# An antibody Fv against protoporphyrinogen IX dehydrogenase

The target is the quinone-dependent protoporphyrinogen IX dehydrogenase of Gammaproteobacteria, an enzyme of heme biosynthesis. The site spans helical surface, a short stretch of strand, neighboring loops and the C-terminal end of the chain.

Target sequence: MLVSNILIIYSSVHGQTRKICEYLEQQLEAVGNTVTASSIDDVPDLAVFDKVILGASIRNGKHNPSVYEFISHNRVMLEQKVTSFFSVNLVARKPAKNTVETNPYTKAFLEKTDWRPTLLKVVAGNIDYQGYGAMDRNIIRFIMWITKGPTDANTKIEYTDWAKVETYAQEFHAL

Starting Fv: VH: EVQLQQSGPELEKPGASVKISCKASGYTFTNHDMNWVKQSNGKSLEWIGNIDPGKGKTSYNQKFKGRATLTVDKSSSTAYMQLKSLTSEDSAVYYCARLYYGYHYFNYWGQGTTLTVSS VL: DIQMTQSPASLSASVGETVTITCRASKNIRHRLAWYQQKQGKSPQLLVYNAIFLAEGVPSRFSGSGSGTQFSLKINSLQPEDFGSYYCQHYYNDTYTFGGGTKLEIK

Co-folded model of the target and the binder:
């Protein structure tokens, strides 16, 4: 098993993507890697890293445009490294839509860029209505109402499958 | 279940053309690129080409460029490979193979179509 | 283009033995390699992707290893259903390339 200098980049709206990245960081460090985690708005020089993970959440039906700008600007460098992308979204809470093949947001990602990371994942997010701004709370509650999900204003549900995230870290380390 | 059902065996003469079909089921046809692979003498595998069934974009192995044509019919979820100007060296088994979503590997294959080219 | 050199071309082994098949790329292809199994009279099936990950439903007695230019497929404790042909494959510059194959026969 190689140990590596790993950069984890998150594009997070409500903190769950950052939390998943922090767990990935912990898992990867535990097996000997040197890991740096940073926001997509403050990315260090890629040249010093062997591996890169990019995690992005969904807001208003899309990943933040900065995700695609980052990929475009760094495309040549990313092609020289072991890389992974994961999408965090509430649709992935549903078993029928919790794989890269079945999730609409991984489809949207693959249609919007021709970058193909070494490893692709999708991870379910969480609901924490009290932690949202009023606009996001109302949008998410409406979407949940349509999809027969929870709408109670005090709802706090962890859909993230942390065993899957642990397995993801193991897979990425092995690359 | 994902299935790729290919058309039956073909017998052709040198100089003719052949069109082999691959009917897909069990998944969204336009989400996965379709590929064609030639197997000669029961051993050698050669990639022929790729088609994006949503956009119609194709790419070909240079060895087959100009002779192979890949098309799709979205309404029937069917991919086609046409091979023209046949020679005896085209006698082989031909497979369609579905691209693994988001990767560059083939996770489902058709059953194969045997082409025999003889005088 | 990238050449794939697969060895051995053929291999005889008994049930219960452990065998290793290798694939060498002419250039560094990182982890961009797959292994396929083709049982006699059947189409190929994906065994390993990204050099090291087992495809769904593949028994754990199979393992892939390597990166860069040197890759191996290891089969522990051969079973009767494991005999057949094995192929490596990579993707580079819009081109898919297969190794020459390894025929694994029962001794």
């Amino acid at each position: 098993m190689l140990v590596s200098n790993i950069l984890i980049i998150y594009s997070s709206v409500h903190g769950q993507t950052r939390k998943i990245c922090e767990y990935l960081e912990q898992q990867l460090e535990a097996v000997g890697n040197t890991v740096t985690a940073s926001s997509i708005d403050d990315v260090p020089d890629l040249a010093v890293f062997d591996k890169v993970i990019l995690g992005a959440s969904i807001r208003n039906g899309k990943h933040n445009p900065s995700v695609y700008e980052f990929i475009s600007h760094n495309r040549v460098m990313l092609e020289q490294k072991v890389t992974s992308f994961f999408s965090v979204n509430l649709v992935a809470r549903k078993p029928a839509k919790n794989t890269v093949e079945t999730n609409p947001y991984t489809k949207a990602f693959l249609e919007k860029t021709d970058w193909r990371p070494t490893l692709l994942k999708v991870v379910a997010g969480n609901i924490d209505y009290q932690g949202y701004g009023a606009m996001d709370r109302n949008i998410i509650r409406f979407i949940m109402w349509i999809t027969k999900g929870p709408t109670d204003a005090n709802t706090k549900i962890e859909y993230t499958d942390w065993a899957k995230v642990e397995t993801y870290a193991q897979e990425f380390h092995a690359l | 279940e994902v299935q790729l059902q290919q058309s039956g065996p073909e017998l052709e003469k040198p100089g003719a053309s052949v069109k082999i079909s691959c009917k897909a089921s069990g998944y969204t046809f336009t989400n996965h690129d379709m590929n064609w692979v030639k197997q000669s003498n029961g051993k050698s595998l050669e990639w022929i080409g790729n088609i994006d069934p949503g956009k119609g974009k194709t790419s070909y192995n240079q060895k087959f460029k100009g002779r192979a044509t890949l098309t799709v019919d979205k309404s029937s979820s069917t991919a086609y490979m046409q091979l023209k100007s046949l020679t005896s060296e085209d006698s082989a088994v031909y497979y369609c193979a579905r691209l693994y979503y988001g990767y560059h590997y083939f996770n489902y294959w058709g059953q194969g179509t045997t082409l025999t080219v003889s005088s | 283009d990238i050449q794939m050199t697969q060895s051995p071309a053929s291999l005889s082994a008994s049930v219960g033995e452990t065998v290793t098949i290798t694939c060498r790329a002419s250039k560094n292809i990182r982890h961009r390699l797959a292994w396929y199994q083709q049982k006699q009279g059947k189409s190929p099936q994906l065994l390993v992707y990204n050099a090291i990950f087992l495809a769904e439903g593949v028994p754990s007695r199979f393992s892939g290893s390597g990166s860069g230019t040197q890759f191996s497929l290891k089969i522990n404790s051969l079973q009767p259903e494991d005999f057949g042909s094995y192929y490596c494959q990579h993707y580079y510059n819009d081109t898919y390339t297969f190794g020459g194959g390894t025929k694994l026969e029962i001794k």

Heavy-chain residues carry the prefix H:, light-chain residues L:, and target residues none. Numbering runs sequentially along each chain rather than following an antibody scheme. All structures and effects on binding described here come from prediction, not from experiment.

At the start, the heavy chain gathers around Glu101 and Lys107, with CDR-H3 extending to Leu110 and the strand at Leu120. On the light chain, CDR-L1 reaches Glu79, Gln80 and Leu175, while CDR-L2 meets Thr118 and the C-terminal residues Glu171, Ala174 and Leu175. Each trial mutates the best design so far, the current lead, and is compared with it.

## CDR-H3 at the strand

In trial 1, leucine in place of H:Tyr103 likely disfavors complex formation, and strongly. The tyrosine donates or accepts a hydrogen bond at the backbone of Leu120, presumably through its hydroxyl. Leucine is shorter and has no polar group to offer. The variant cannot be placed reliably on the target, so its contacts are unknown.

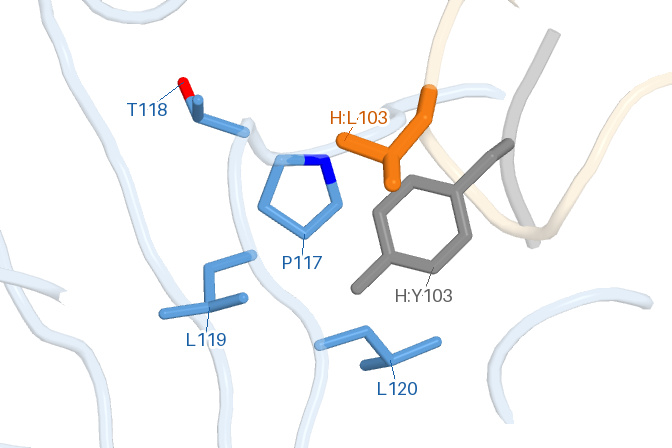
Leucine (orange) in place of H:Tyr103 (gray), with target residues Pro117 to Leu120 in blue. Dashes in these pictures mark polar contacts in a single prediction; the discussion ignores those that don't recur across predictions.

Trial 2 puts glycine in place of H:Tyr103, which confers diminished predicted binding relative to the current lead. Glycine removes the side chain that reaches Leu120 and tends to loosen a loop, and again no dependable pose emerges. The loss is smaller than with leucine, perhaps because an empty space is easier to accommodate than an ill-fitting group.

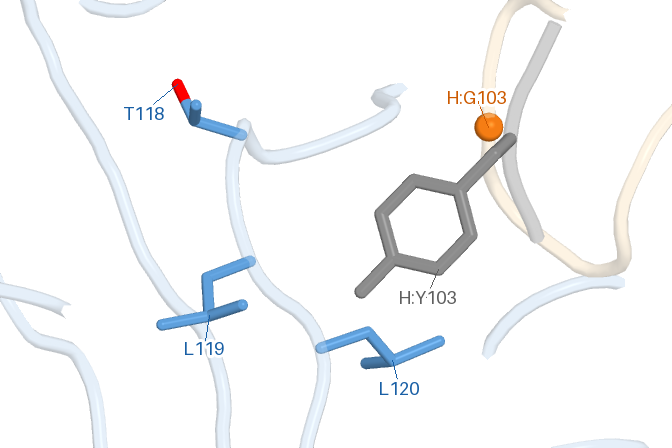
Glycine in place of H:Tyr103, beside Thr118, Leu119 and Leu120.

Tryptophan in place of H:Tyr103, applied in trial 3, yields a much looser binder in the model. It is aromatic and can donate a hydrogen bond, but its ring is broader and its NH sits far from where the hydroxyl would be. With the pose unresolved, I can only infer that geometry matters here more than aromatic character.

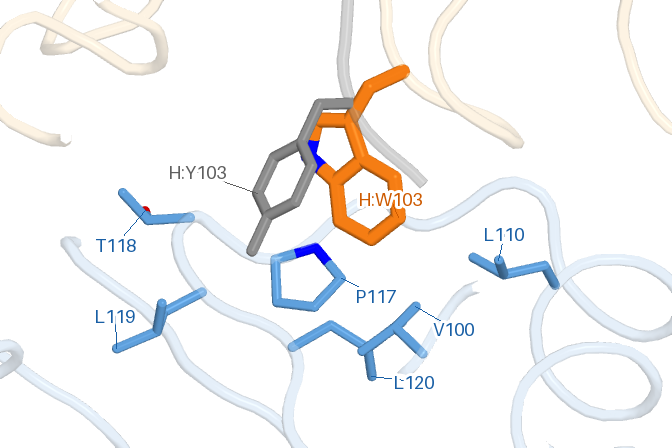
Tryptophan in place of H:Tyr103, with Val100, Leu110 and Pro117 to Leu120.

## The light-chain loops and the flanking heavy-chain contacts

If the binder takes on tryptophan in place of L:His31, as in trial 4, its engagement with the target will likely be severely impaired. The histidine, in CDR-L1, rests against the terminal Leu175. A larger ring might seem a good partner for leucine, yet the variant finds no convincing position on the target. There may be too little room for it.

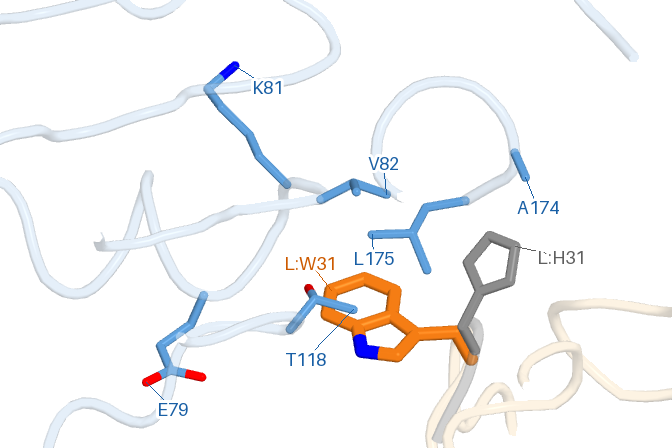
Tryptophan in place of L:His31, near Glu79, Val82, Thr118 and Leu175.

Trial 5 pairs phenylalanine in place of H:Tyr103 with valine in place of L:Ile52, and together they likely disfavor complex formation by a wide margin. Phenylalanine keeps the ring but cannot hydrogen-bond to Leu120, while valine shortens a side chain that lies against Ala174 and Leu175. The pose is uncertain. The result fits a role for the hydroxyl, but either mutation could be responsible.

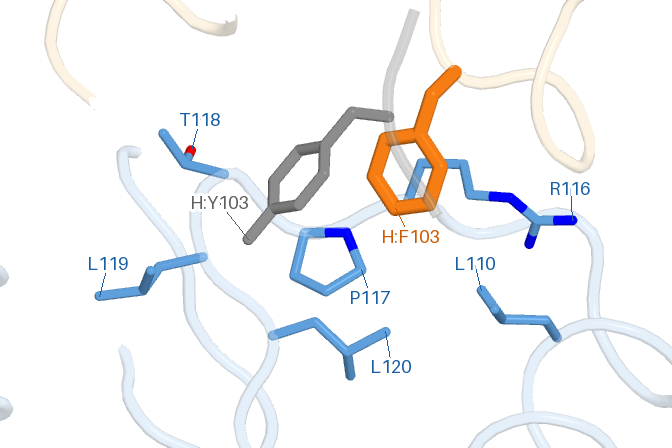
Phenylalanine in place of H:Tyr103, with Leu110 and Arg116 to Leu120.

In trial 6, tyrosine in place of L:Arg30 confers essentially no change in predicted binding against the current lead. The arginine hydrogen-bonds to the backbone of Glu79 and leans on Gln80, and tyrosine keeps only the Gln80 contact. That hydrogen bond therefore seems dispensable, or else the ring makes up for it. With nothing gained, the arginine stays.

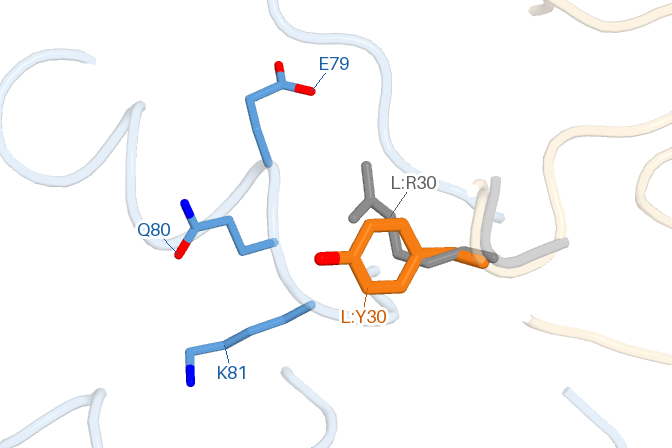
Tyrosine in place of L:Arg30, beside Glu79, Gln80 and Lys81.

Valine in place of H:Asn31 and tyrosine in place of L:Asn50, applied together in trial 7, yield a far looser predicted binder. H:Asn31 packs against Lys107 and hydrogen-bonds to it, and L:Asn50 hydrogen-bonds to the backbone of Thr118. Valine has no polar group, and tyrosine holds its own much farther out than asparagine does. No trustworthy complex is obtained, and the two effects cannot be separated.

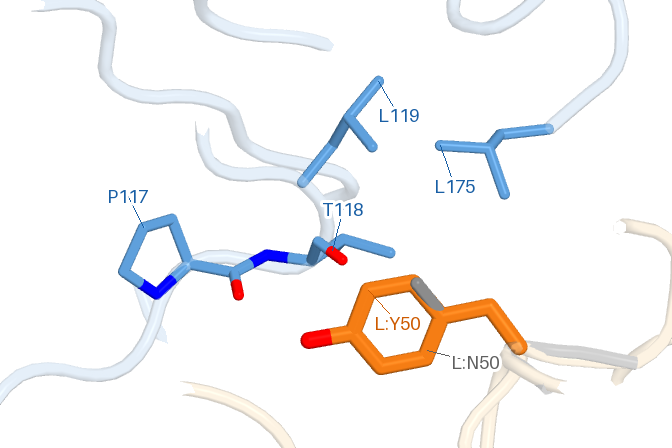
Tyrosine in place of L:Asn50, with the variant laid onto the earlier design's pose near Pro117, Thr118, Leu119 and Leu175.

If the binder takes on isoleucine in place of L:His31, in trial 8, its engagement will likely be greatly impaired. An aliphatic side chain should suit Leu175 chemically, but the model settles on no clear binding mode. Hydrophobicity alone is apparently not enough, and shape may matter.

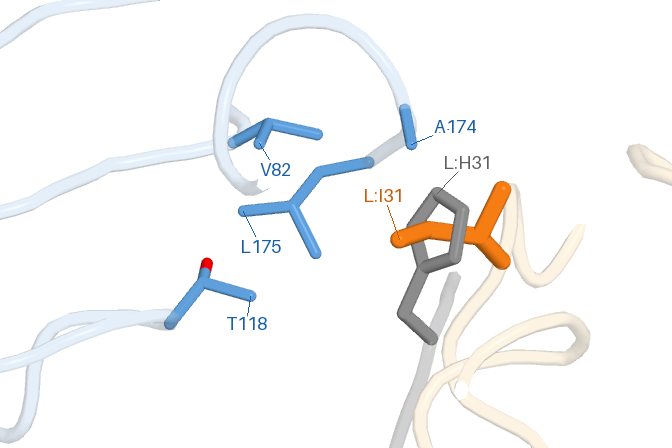
Isoleucine in place of L:His31, near Val82, Thr118, Ala174 and Leu175.

In trial 9, valine in place of L:His31 likely favors complex formation, and this variant becomes the current lead. Valine packs against Leu175 just as histidine does, so the contacts do not explain the gain. One reading is that a compact nonpolar group fits a space that tolerates a flat imidazole but not tryptophan or the extra carbon of isoleucine. So sharp a difference between valine and isoleucine leaves that reading tentative.

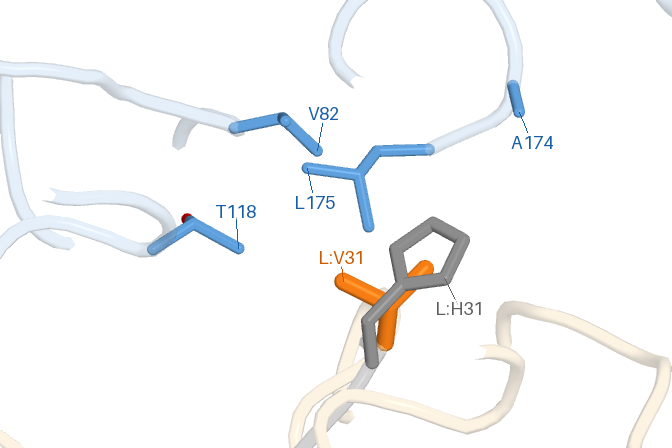
Valine in place of L:His31, near Val82, Thr118, Ala174 and Leu175.

## The surface around Glu101 and the C-terminal patch

Trial 10 combines leucine in place of H:Tyr101 with leucine in place of L:Phe53. Judged against the current lead, the pair confers improved predicted binding, and both are carried forward. The tyrosine lies against Val100, Glu101 and Leu110. H:Leu101 gives up Val100, adds Thr106 and hydrogen-bonds to Glu101 through its own backbone. L:Leu53 keeps the phenylalanine's contacts with Glu171 and Leu175.

The neighbors adjust as well. H:Tyr100 now packs against Glu101, and H:Asn31 meets Lys107 with packing and a backbone hydrogen bond. Meanwhile H:His32 loses its hydrogen bond to Glu101, and H:His104 leaves Arg116. The smaller side chain may let CDR-H3 seat more closely, but neither mutation is tested alone, so the credit belongs to the pair.

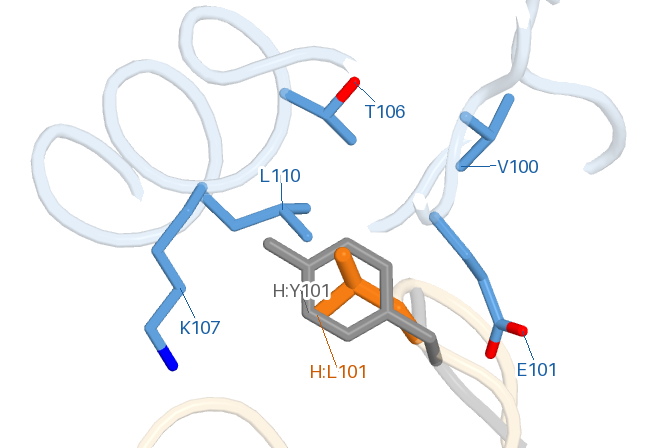
Leucine in place of H:Tyr101, with Val100, Glu101, Thr106, Lys107 and Leu110.

Tryptophan in place of H:Asn31 and isoleucine in place of H:Gly102, applied in trial 11, yield a much looser binder in the prediction. The tryptophan spreads over Thr102, Asn103, Pro104 and Lys107, but the backbone hydrogen bond to Lys107 disappears. Where glycine only grazes Leu110, Arg116 and Leu120, isoleucine presses against them and against Pro117. The backbone bond from H:Leu101 to Glu101 also goes. The added bulk seems to buy packing at the expense of hydrogen bonds, though which mutation does the harm is unresolved.

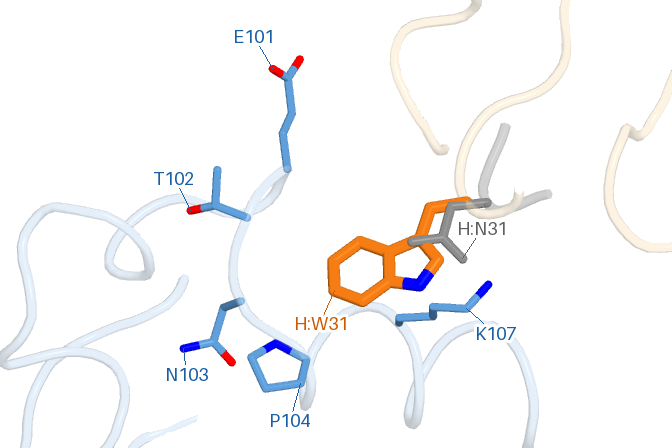
Tryptophan in place of H:Asn31, with Glu101 to Pro104 and Lys107.

If the binder takes on lysine in place of H:Arg98, in trial 12, its engagement will likely be enhanced, and this variant becomes the current lead. Both residues form a salt bridge with Glu101 from the base of CDR-H3, so the contacts alone do not account for the improvement. The smaller ammonium group may fit more easily among the residues surrounding that carboxylate.

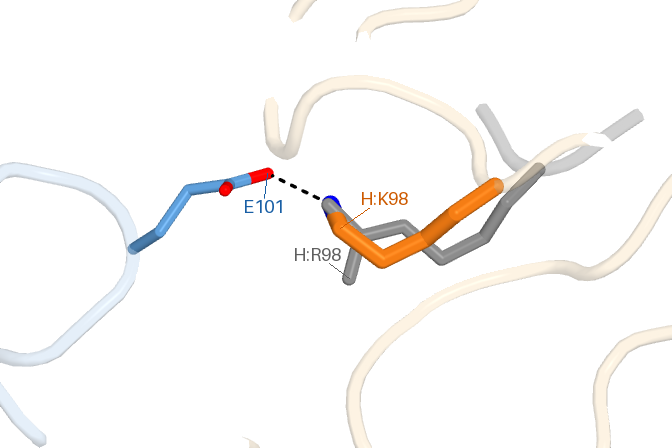
Lysine in place of H:Arg98, with Glu101.

In trial 13, arginine in place of H:Asn107 likely disfavors complex formation substantially. In the current lead this CDR-H3 asparagine hydrogen-bonds to Glu101, whereas the arginine makes no persistent contact with the target despite its complementary charge. H:Tyr108 picks up a hydrogen bond to Glu101, but H:Asn31 loses its backbone bond to Lys107, H:His32 slips off Glu101, and H:Leu101 leaves Thr106. A long cation so near H:Lys98 probably disturbs the whole arrangement.

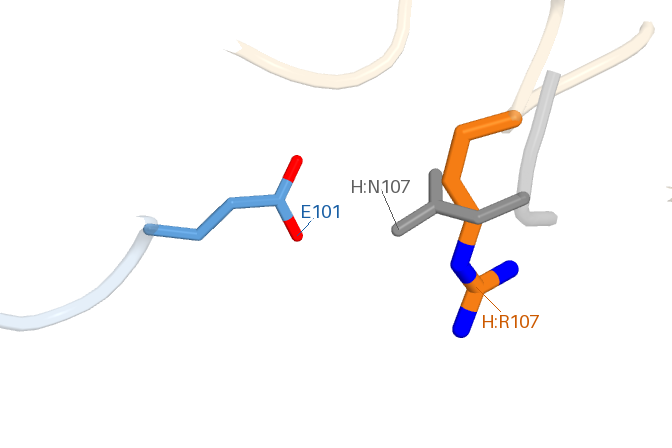
Arginine in place of H:Asn107, with Glu101.

## CDR-H3 against Leu119 and Leu120

Trial 14 puts asparagine in place of H:Tyr103, which confers greatly diminished predicted binding relative to the current lead. The tyrosine here packs against Leu119 as well as bonding to the Leu120 backbone. Asparagine can form hydrogen bonds but is probably too short to do either job, and its pose is not well defined. Taken with the other replacements, this suggests that the position needs tyrosine's particular combination of reach, ring and hydroxyl.

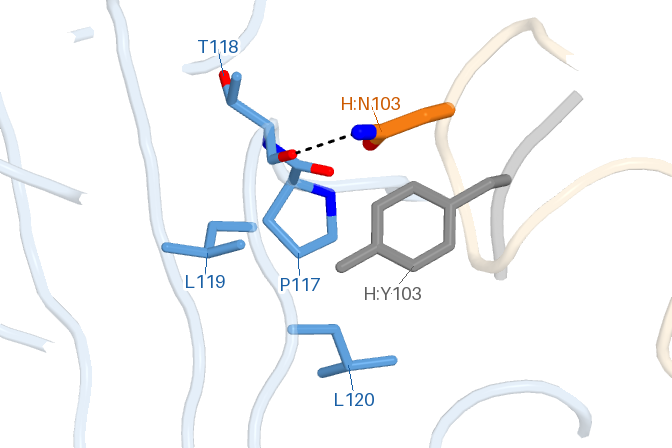
Asparagine in place of H:Tyr103, beside Pro117 to Leu120.

## The assembled interface

The best design overall is the lead from trial 12, carrying H:Lys98, H:Leu101, L:Val31 and L:Leu53. It is predicted to bind far better than the starting Fv, and its interface is modelled with confidence.

Final Fv: VH: EVQLQQSGPELEKPGASVKISCKASGYTFTNHDMNWVKQSNGKSLEWIGNIDPGKGKTSYNQKFKGRATLTVDKSSSTAYMQLKSLTSEDSAVYYCAKLYLGYHYFNYWGQGTTLTVSS VL: DIQMTQSPASLSASVGETVTITCRASKNIRVRLAWYQQKQGKSPQLLVYNAILLAEGVPSRFSGSGSGTQFSLKINSLQPEDFGSYYCQHYYNDTYTFGGGTKLEIK

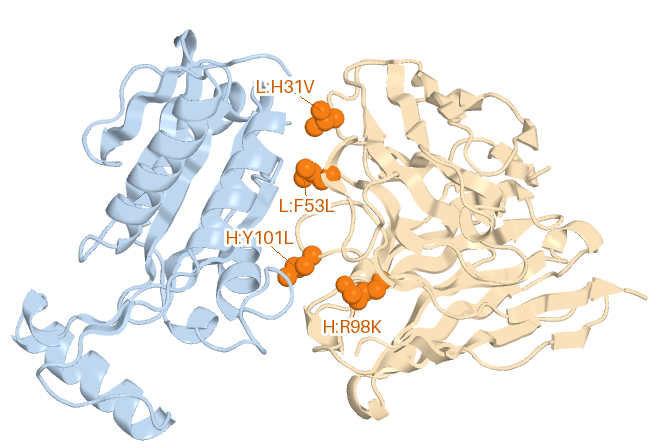
The whole final complex, with the target in pale blue, the binder in pale orange and the side chains that differ from the start as orange spheres.

## What this target wants

The predictions favor a close-fitting polar cluster around Glu101: lysine at H:98 for the salt bridge, a short neutral amide at H:107, and the backbone of H:Leu101, with H:His32 and H:Tyr100 packed alongside. Nearby, H:Leu101 covers Thr106 and Leu110, and H:Asn31 holds Lys107. At the strand they favor tyrosine at H:103 over every replacement tried, with L:Asn50 bonding to the Thr118 backbone.

Around Leu175 they favor modest aliphatic side chains: valine at L:31, the original isoleucine at L:52, and leucine at L:53, whose benefit is seen only together with H:Leu101. L:30 is more forgiving and accepts arginine or tyrosine.

The predictions argue against replacing H:Tyr103, putting arginine at H:107, or using tryptophan or isoleucine at L:31. Added bulk at H:31, H:102 and L:50 also looks risky, though that evidence comes only from paired mutations. On this surface, the models favor keeping hydrogen bonds well placed over simply adding contact.